# Design review: a minibinder against the Lentinula edodes serine protease inhibitor

The target is the serine protease inhibitor from Lentinula edodes.

Target sequence: SLETGRYLIHNGNNIVSRNLAEDRSLNPKRIVLLEPTDKIQLTWIIEKSGDEYILNNRGAPTAHIEDHVFALLIHQEGATKWSIEAVPRHGRNAYIIKGSDGKGWVAPDKAGEQIIYRTLIVGPSEPPTFPLNQVFQIIKLE

Starting binder: MTEAEKAEKGRRAREFFLKYETFLREKYKDDKDAIKMLDYARKYLEQGNDKRLVNLLGQFVMDGFAEDVPEEEYAFLLQ

Modelled complex:
Amino acid sequence: SLETGRYLIHNGNNIVSRNLAEDRSLNPKRIVLLEPTDKIQLTWIIEKSGDEYILNNRGAPTAHIEDHVFALLIHQEGATKWSIEAVPRHGRNAYIIKGSDGKGWVAPDKAGEQIIYRTLIVGPSEPPTFPLNQVFQIIKLE
Amino acid sequence: MTEAEKAEKGRRAREFFLKYETFLREKYKDDKDAIKMLDYARKYLEQGNDKRLVNLLGQFVMDGFAEDVPEEEYAFLLQ
Repeated sequence: SLETGRYLIHNGNNIVSRNLAEDRSLNPKRIVLLEPTDKIQLTWIIEKSGDEYILNNRGAPTAHIEDHVFALLIHQEGATKWSIEAVPRHGRNAYIIKGSDGKGWVAPDKAGEQIIYRTLIVGPSEPPTFPLNQVFQIIKLE
Repeated sequence: MTEAEKAEKGRRAREFFLKYETFLREKYKDDKDAIKMLDYARKYLEQGNDKRLVNLLGQFVMDGFAEDVPEEEYAFLLQ
């Protein structure tokens, strides 16, 4: 299981984060795939809460809204408590990020697009495998 | 950050907001996004919610709403 701390989240060669350029409103901010960069604001603070997790990017906890993942600047009581499940058949730092109802994080096909919140596909093997667009690398910093 | 460092950052955030709130409200009186952020910052101050106050003021500065405030006054919010 993950400890509370600072992390990077990737899918394939792309970074998962809030967009580098955002409007100046307090509306929820999109969680997107970005091409590789070294900008510091791309790190996550993951907070363990019992068996669940709050995933924060630039101080804003995430939630699902309809079919996508956002960071909440206000009304943060609505943040999703995520389940983060290790899937070691896909690598040492490989995880599935799940909400309730069988849904979870799914990477879009292209950088610049938003992380999707959708029913997850589970392969039939034991232990199961998953489509790679559902598998995220979560790498602890410090 | 250590807990002591978080507490100091919170103290500085409260001090900053109390010092500049009136100036910023007048400067941005016609900017609904800025005023909404200042309203939430006031709320978090009154609740004693230093974590949310620090994060919101950091967002406010990063969005460019502190352009007439000396950099040394807000630099700690960007750390």

Every structure and every effect on binding here comes from computational prediction, not from measurement.

## 1. Binder positions 29 and 59

Swapping lysine 29 to proline in a loop and glutamine 59 to asparagine in helix 3 reduces predicted affinity for the target. Neither this variant nor the starting binder is placed reliably on the target, so contacts cannot explain the drop. The starting binder remains the running best.

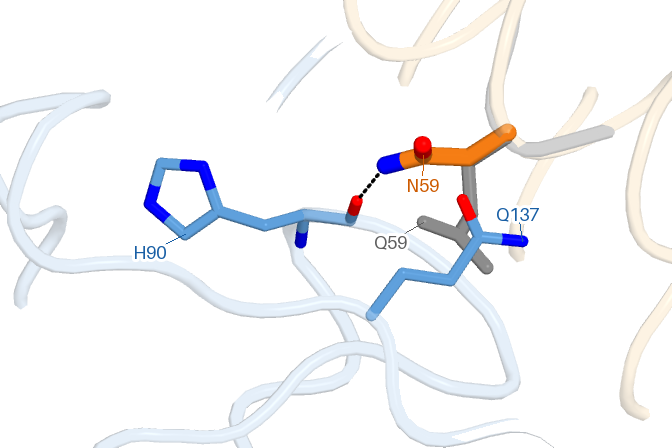
Glutamine 59 to asparagine, with the old binder laid onto the new pose, the old side chain gray, the new one orange, and target His90 and Gln137 blue. Here and below, any dashes link polar atoms that lie close in one sampled model; the description keeps to bonds found in a majority of the models.

## 2. Binder positions 37 and 63

Changing methionine 37 to histidine in helix 2 and aspartate 63 to phenylalanine in helix 3 strongly favors predicted binding. The binder now takes a well-defined pose. Its His37 hydrogen-bonds to the backbone of target Arg24 and rests against target Leu26. Its Phe63 lies against target Arg24 and Leu73, with a backbone hydrogen bond to that arginine.

An aromatic ring plausibly suits the leucine and the arginine's hydrocarbon stem, though neither swap can be credited alone. Both enter the running best.

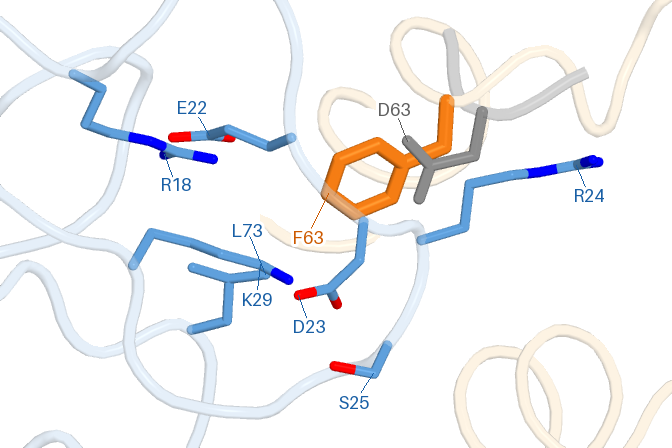
Aspartate 63 to phenylalanine, with target residues including Arg24 and Leu73.

## 3. Binder position 59

With glutamine 59 changed to asparagine, the variant's predicted affinity seems about the same as that of the running best. The shorter amide keeps the hydrogen bonds to target Arg18 and the backbone of target Arg58, but no longer leans on target Leu73. That contact appears to matter little here. Gln59 stays in the binder.

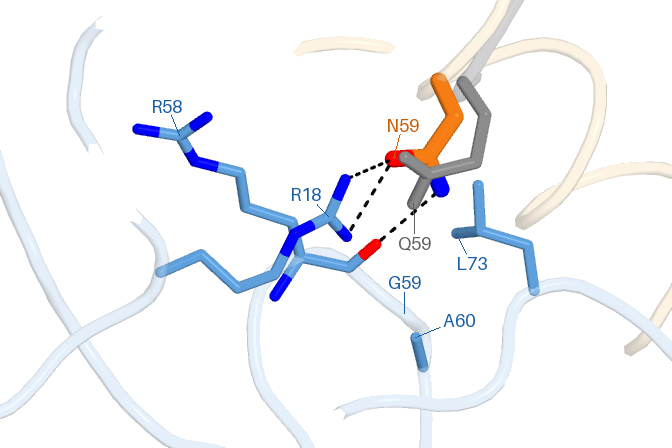
Glutamine 59 to asparagine, near target Arg18, Arg58 and Leu73.

## 4. Binder position 33

The expected effect on affinity of aspartate 33 to glutamate, in helix 2, is detrimental. Binder Asp33 sits against target Arg24 and Ser25, whereas glutamate keeps only the serine. Since the charge is unchanged, the extra length probably fits less well. A new contact between binder Tyr40 and target His75 does not compensate, and the swap is dropped.

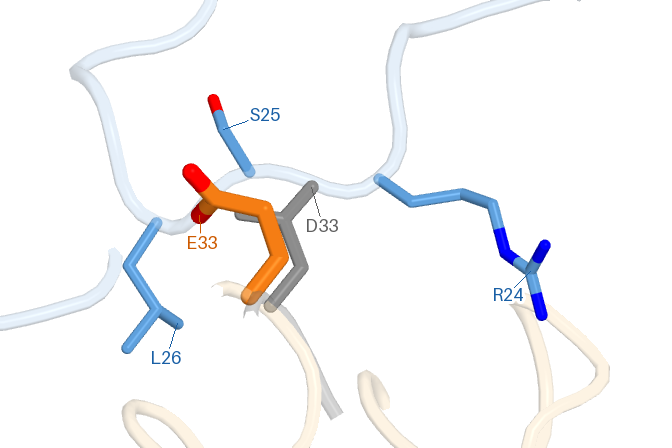
Aspartate 33 to glutamate, beside target Arg24, Ser25 and Leu26.

## 5. Binder positions 37 and 63

Here is what histidine 37 to tryptophan and phenylalanine 63 to asparagine do to this binder: they lower its predicted affinity. Binder Trp37 keeps the histidine's contacts and also reaches target Leu73. Binder Asn63 retains the backbone hydrogen bond but gives up the ring's packing against target Arg24 and Leu73.

Among other shifts, binder Lys51 loses its salt bridge to target Glu47. Either loss could contribute, and neither swap is kept.

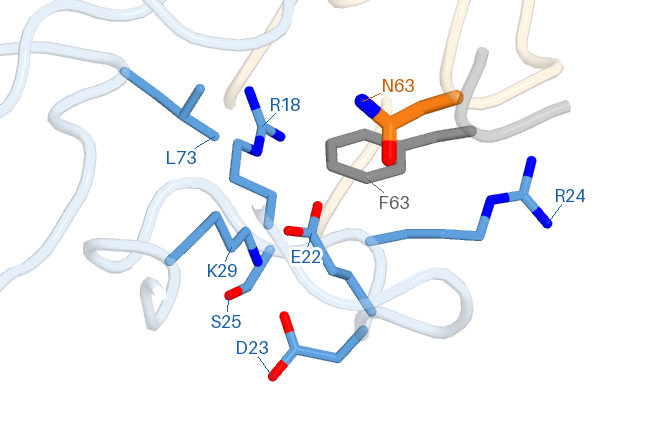
Phenylalanine 63 to asparagine, with target Arg24, Leu73 and their neighbours.

## 6. Binder positions 59, 63 and 65

The triple swap of glutamine 59 to aspartate, phenylalanine 63 to tryptophan and phenylalanine 65 to glutamate is roughly neutral for predicted affinity. Binder Asp59 forms salt bridges with target Arg18 and Arg58, and Glu65, in a binder loop, forms one with target Arg24. Binder Trp63 trades the backbone hydrogen bond for a bond to target Glu22 and spreads onto target Leu26 and Lys29.

Meanwhile, binder Asp33 comes away from target Arg24 and Ser25. That loss, or the cost of stripping water from charged groups, may offset the gains. The running best is unchanged.

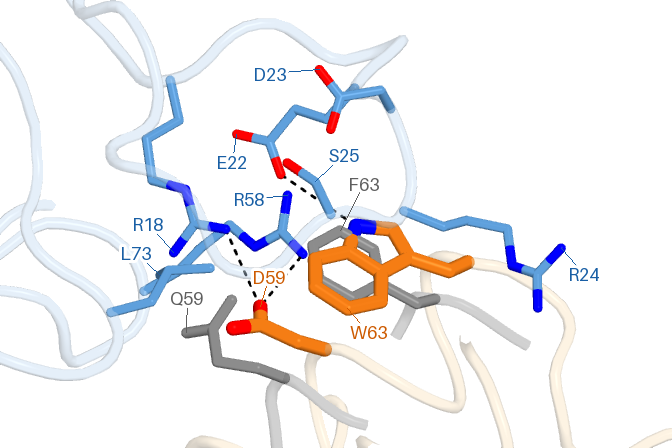
Phenylalanine 63 to tryptophan and glutamine 59 to aspartate, among target Arg18, Glu22, Arg24, Arg58 and Leu73.

## 7. Binder positions 51, 62 and 65

Within the binding region, lysine 51 to tyrosine, methionine 62 to threonine and phenylalanine 65 to tyrosine together disfavor modelled binding. In helix 3, binder Tyr51 only grazes target Glu47 and Asn56, so the lysine's salt bridge is gone. The other two positions behave much as before, making the missing charge pair a likely cause. However, binder Tyr40 and Gln59 also lose their packing against target Leu26 and Leu73, respectively. The variant is set aside.

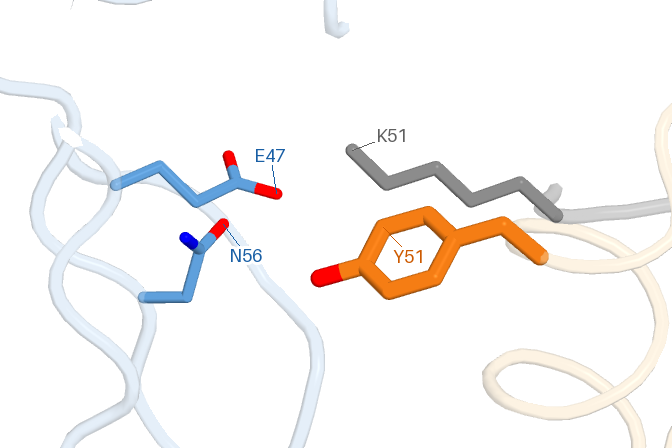
Lysine 51 to tyrosine, near target Glu47 and Asn56.

## 8. Binder positions 52 and 63

For the variant with arginine 52 to glutamine and phenylalanine 63 to aspartate, computed affinity appears higher than for the running best. In helix 3, binder Arg52 contacts only target Gln76. Glutamine still rests on that residue, and hydrogen-bonds to its backbone and to target Glu77. Binder Tyr40 and Tyr44 now engage target His75, and binder Asn55 bonds to target Gln76.

Binder Asp63 holds target Arg24 but loses target Leu73. The richer polar network may outweigh this, though the swaps are not separated. Both are carried forward.

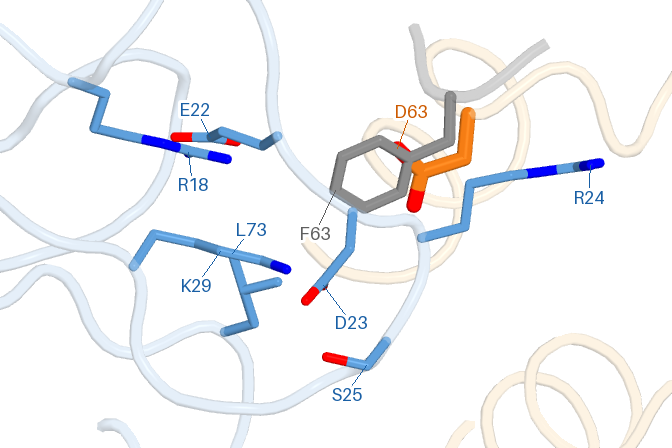
Phenylalanine 63 to aspartate, with target residues including Arg24 and Leu73.

## 9. Binder positions 36, 59 and 63

The predicted effect on affinity of lysine 36 to glutamate, glutamine 59 to asparagine and aspartate 63 to phenylalanine is beneficial. Binder Phe63 recovers target Leu73. Binder Asn59 keeps the glutamine's contacts and adds a bond to the backbone of target Arg58, while binder Met62 settles against that same arginine.

In helix 2, binder Glu36 touches target Leu26 as the lysine does, and its charge may better suit this arginine-rich site. The credit cannot be divided, and all three join the running best.

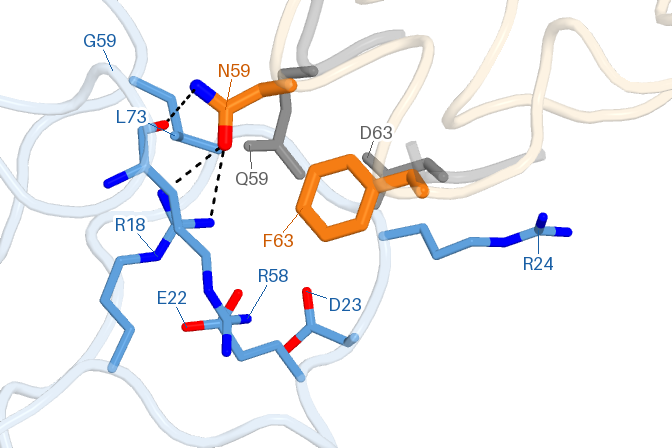
Aspartate 63 to phenylalanine and glutamine 59 to asparagine, among target Arg18, Arg24, Arg58 and Leu73.

## 10. Binder position 65

Here is what phenylalanine 65 to tyrosine does alone: it leaves predicted affinity essentially unchanged. The ring still lies against target Arg24, and the tyrosine adds a hydrogen bond to it. That bond may merely replace one made with water. The running best keeps Phe65.

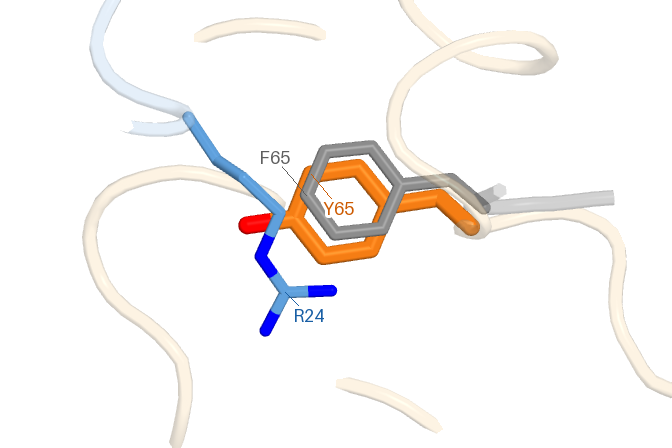
Phenylalanine 65 to tyrosine, beside target Arg24.

## 11. Binder positions 51, 63 and 79

Swapping lysine 51 to tyrosine, phenylalanine 63 to methionine and glutamine 79 to aspartate reduces modelled affinity. Binder Tyr51 exchanges the salt bridge with target Glu47 for a hydrogen bond to target Asn56. Binder Met63 stays on target Arg24 but misses target Leu73, and the binder's terminal Asp79 finds no lasting partner.

The salt bridge from binder Asp31 to target Arg24 also disappears. Losing both charge pairs and some nonpolar packing plausibly explains the drop, and the swaps are discarded.

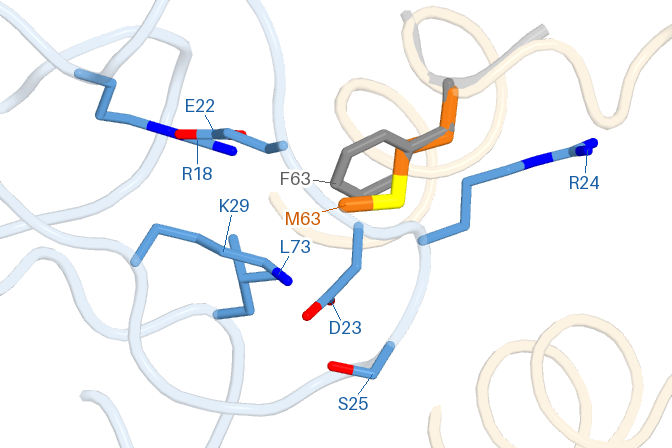
Phenylalanine 63 to methionine, with target Arg24, Leu73 and nearby residues.

## 12. Binder positions 63 and 65

At the interface, phenylalanine 63 to aspartate with phenylalanine 65 to lysine strongly disfavors predicted binding. Binder Asp63 now only brushes target Arg24 and Arg58. Binder Lys65 bonds to the backbone of target Arg24, but binder Asp31 and His37 lose their links to that arginine, and binder Asn59 loses its bond to target Arg58.

Aspartate 63 is tolerated in variant 8, so the trouble may lie in this combination, which puts a positive lysine beside an arginine. The running best stands.

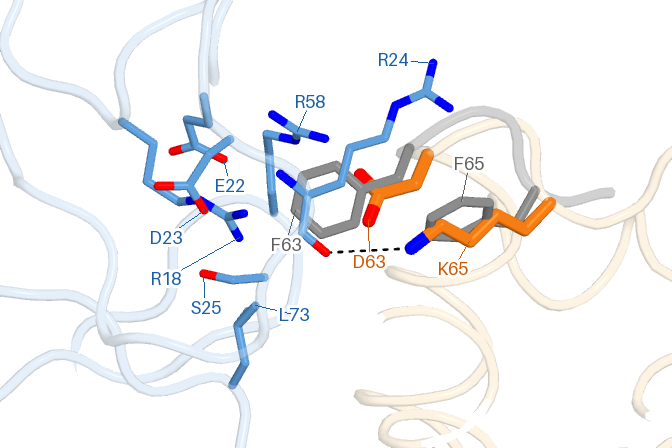
Phenylalanine 63 to aspartate and phenylalanine 65 to lysine, near target Arg24, Arg58 and Leu73.

## 13. Binder positions 52 and 63

With glutamine 52 to leucine and phenylalanine 63 to tyrosine, the variant's predicted affinity seems lower than that of the running best. Binder Leu52 still meets target Gln76, but its nonpolar side chain cannot make the glutamine's hydrogen bonds. Binder Tyr63 gains bonds to target Arg18 and Glu22 while leaving target Leu73.

Binder His37 also loses its hydrogen bond, and binder Tyr40 releases target His75. The new bonds apparently do not repay these losses, and neither swap is retained.

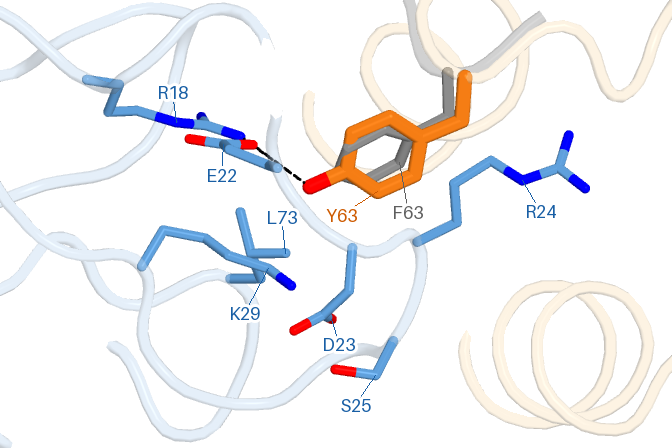
Phenylalanine 63 to tyrosine, among target Arg18, Glu22, Arg24 and Leu73.

## 14. Binder positions 33 and 56

The computed effect on affinity of aspartate 33 to alanine and leucine 56 to methionine is severely detrimental. Binder Ala33 scarcely reaches target Arg24 and Ser25. In helix 3, binder Met56 presses on target Leu26, which the leucine only skims.

Despite gains elsewhere, binder Asp31 and His37 lose their polar links to target Arg24, and binder Tyr40 loses its bond to target His75. Alanine may be too small, or methionine may displace its neighbours. Both swaps are dropped.

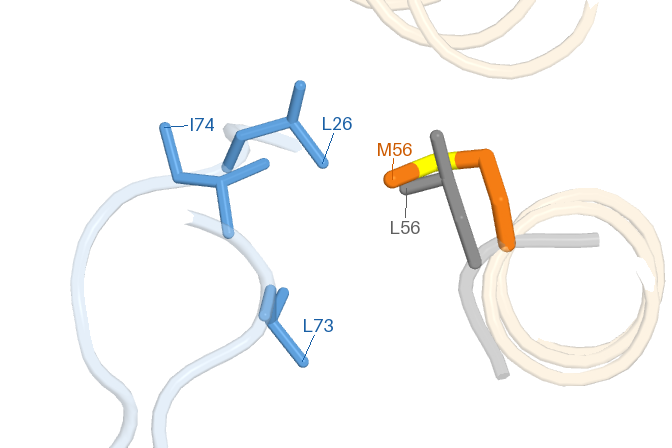
Leucine 56 to methionine, near target Leu26, Leu73 and Ile74.

## 15. Binder positions 37, 62 and 63

Here is what histidine 37 to glutamine, methionine 62 to leucine and phenylalanine 63 to aspartate do: they sharply lower expected affinity. Binder Gln37 reproduces the histidine's contacts, but binder Leu62 hardly meets target Arg58, and binder Asp63 forfeits target Leu73.

Binder Asn59 also loses its bonds to target Arg18 and Arg58, suggesting that this stretch of helix 3 loosens as a whole. Nothing is carried forward.

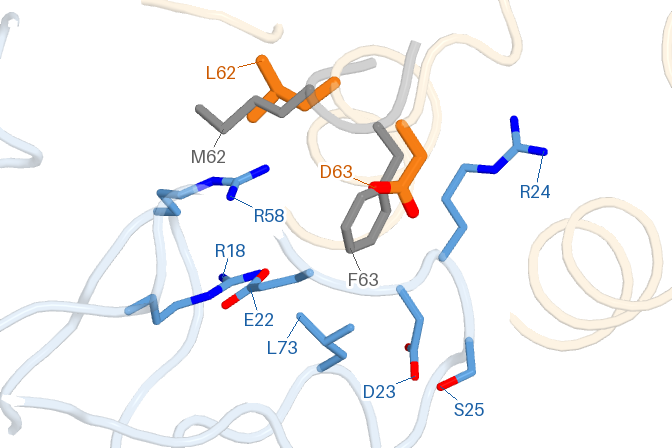
Phenylalanine 63 to aspartate and methionine 62 to leucine, with target Arg18, Arg24, Arg58 and Leu73.

## 16. Binder positions 37, 55 and 65

The combined swap of histidine 37 to methionine, asparagine 55 to arginine and phenylalanine 65 to tyrosine reduces predicted affinity. Binder Arg55, in helix 3, adds a hydrogen bond to target Asn56, and binder Tyr65 adds bonds to target Arg24.

However, binder Met37 keeps target Leu26 without the bond to the backbone of target Arg24, and binder Tyr40 and Tyr44 let go of target His75. These losses probably outweigh the additions. The running best stays as it is.

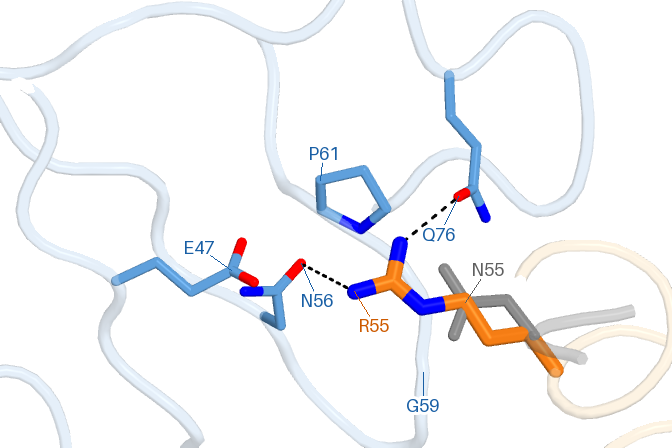
Asparagine 55 to arginine, among target Glu47, Asn56, Gly59, Pro61 and Gln76.

## 17. Binder position 20

Tyrosine 20 to asparagine, in helix 1, slightly favors predicted binding. Neither residue makes a persistent contact with the target, so contacts do not explain this small gain. The swap is kept.

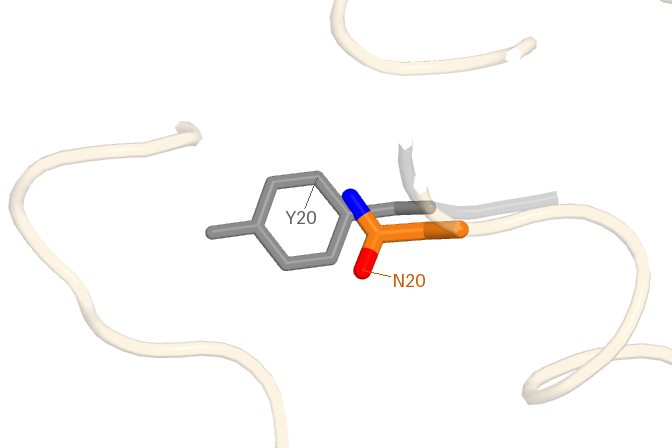
Tyrosine 20 to asparagine, with no target residue close enough to be drawn.

## What this target wants from a binder

Variant 17 is the best design overall, with a confidently modelled interface and far better predicted binding than the start. It differs from the starting binder by Asn20, Glu36, His37, Gln52, Asn59 and Phe63.

Final binder: MTEAEKAEKGRRAREFFLKNETFLREKYKDDKDAIEHLDYARKYLEQGNDKQLVNLLGNFVMFGFAEDVPEEEYAFLLQ

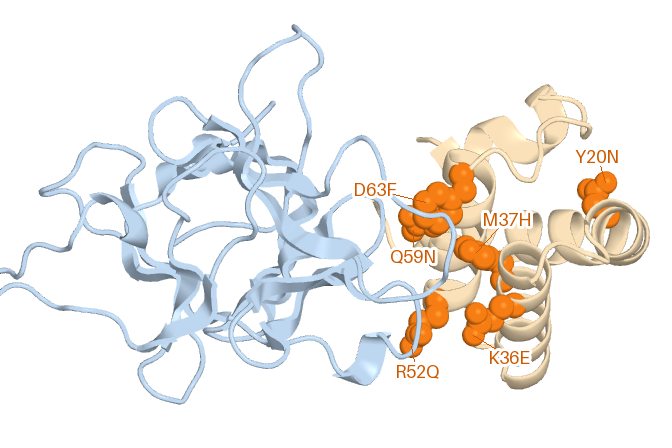
The whole final complex, with the target pale blue, the binder pale orange and side chains that differ from the start as orange spheres.

The predictions favor a binder that surrounds target Arg24. On the binder, Asp31 supplies the opposite charge, Asp33 a short side chain that fits alongside, His37 a hydrogen bond to the arginine's backbone, and Phe63 and Phe65 aromatic packing. Binder Phe63 also covers target Leu73, although variant 8 shows that a ring there is not indispensable.

Along the rest of helix 3, they favor mostly polar side chains: positive Lys51 for target Glu47, the amides Gln52 and Asn55 for target Gln76, and either amide at position 59 for target Arg18 and the backbone of target Arg58. Binder Met62 rests on that last arginine, while binder Tyr40 and Tyr44 hold target His75 from helix 2.

The predictions argue directly against lengthening binder Asp33 to glutamate. From combined swaps only, they also caution against binder Ala33, Tyr51, Leu52 and Lys65. Every variant that loses the salt bridge to target Glu47, or the hydrogen bond from binder position 37, fares worse, so preserving these contacts is favored over adding new ones.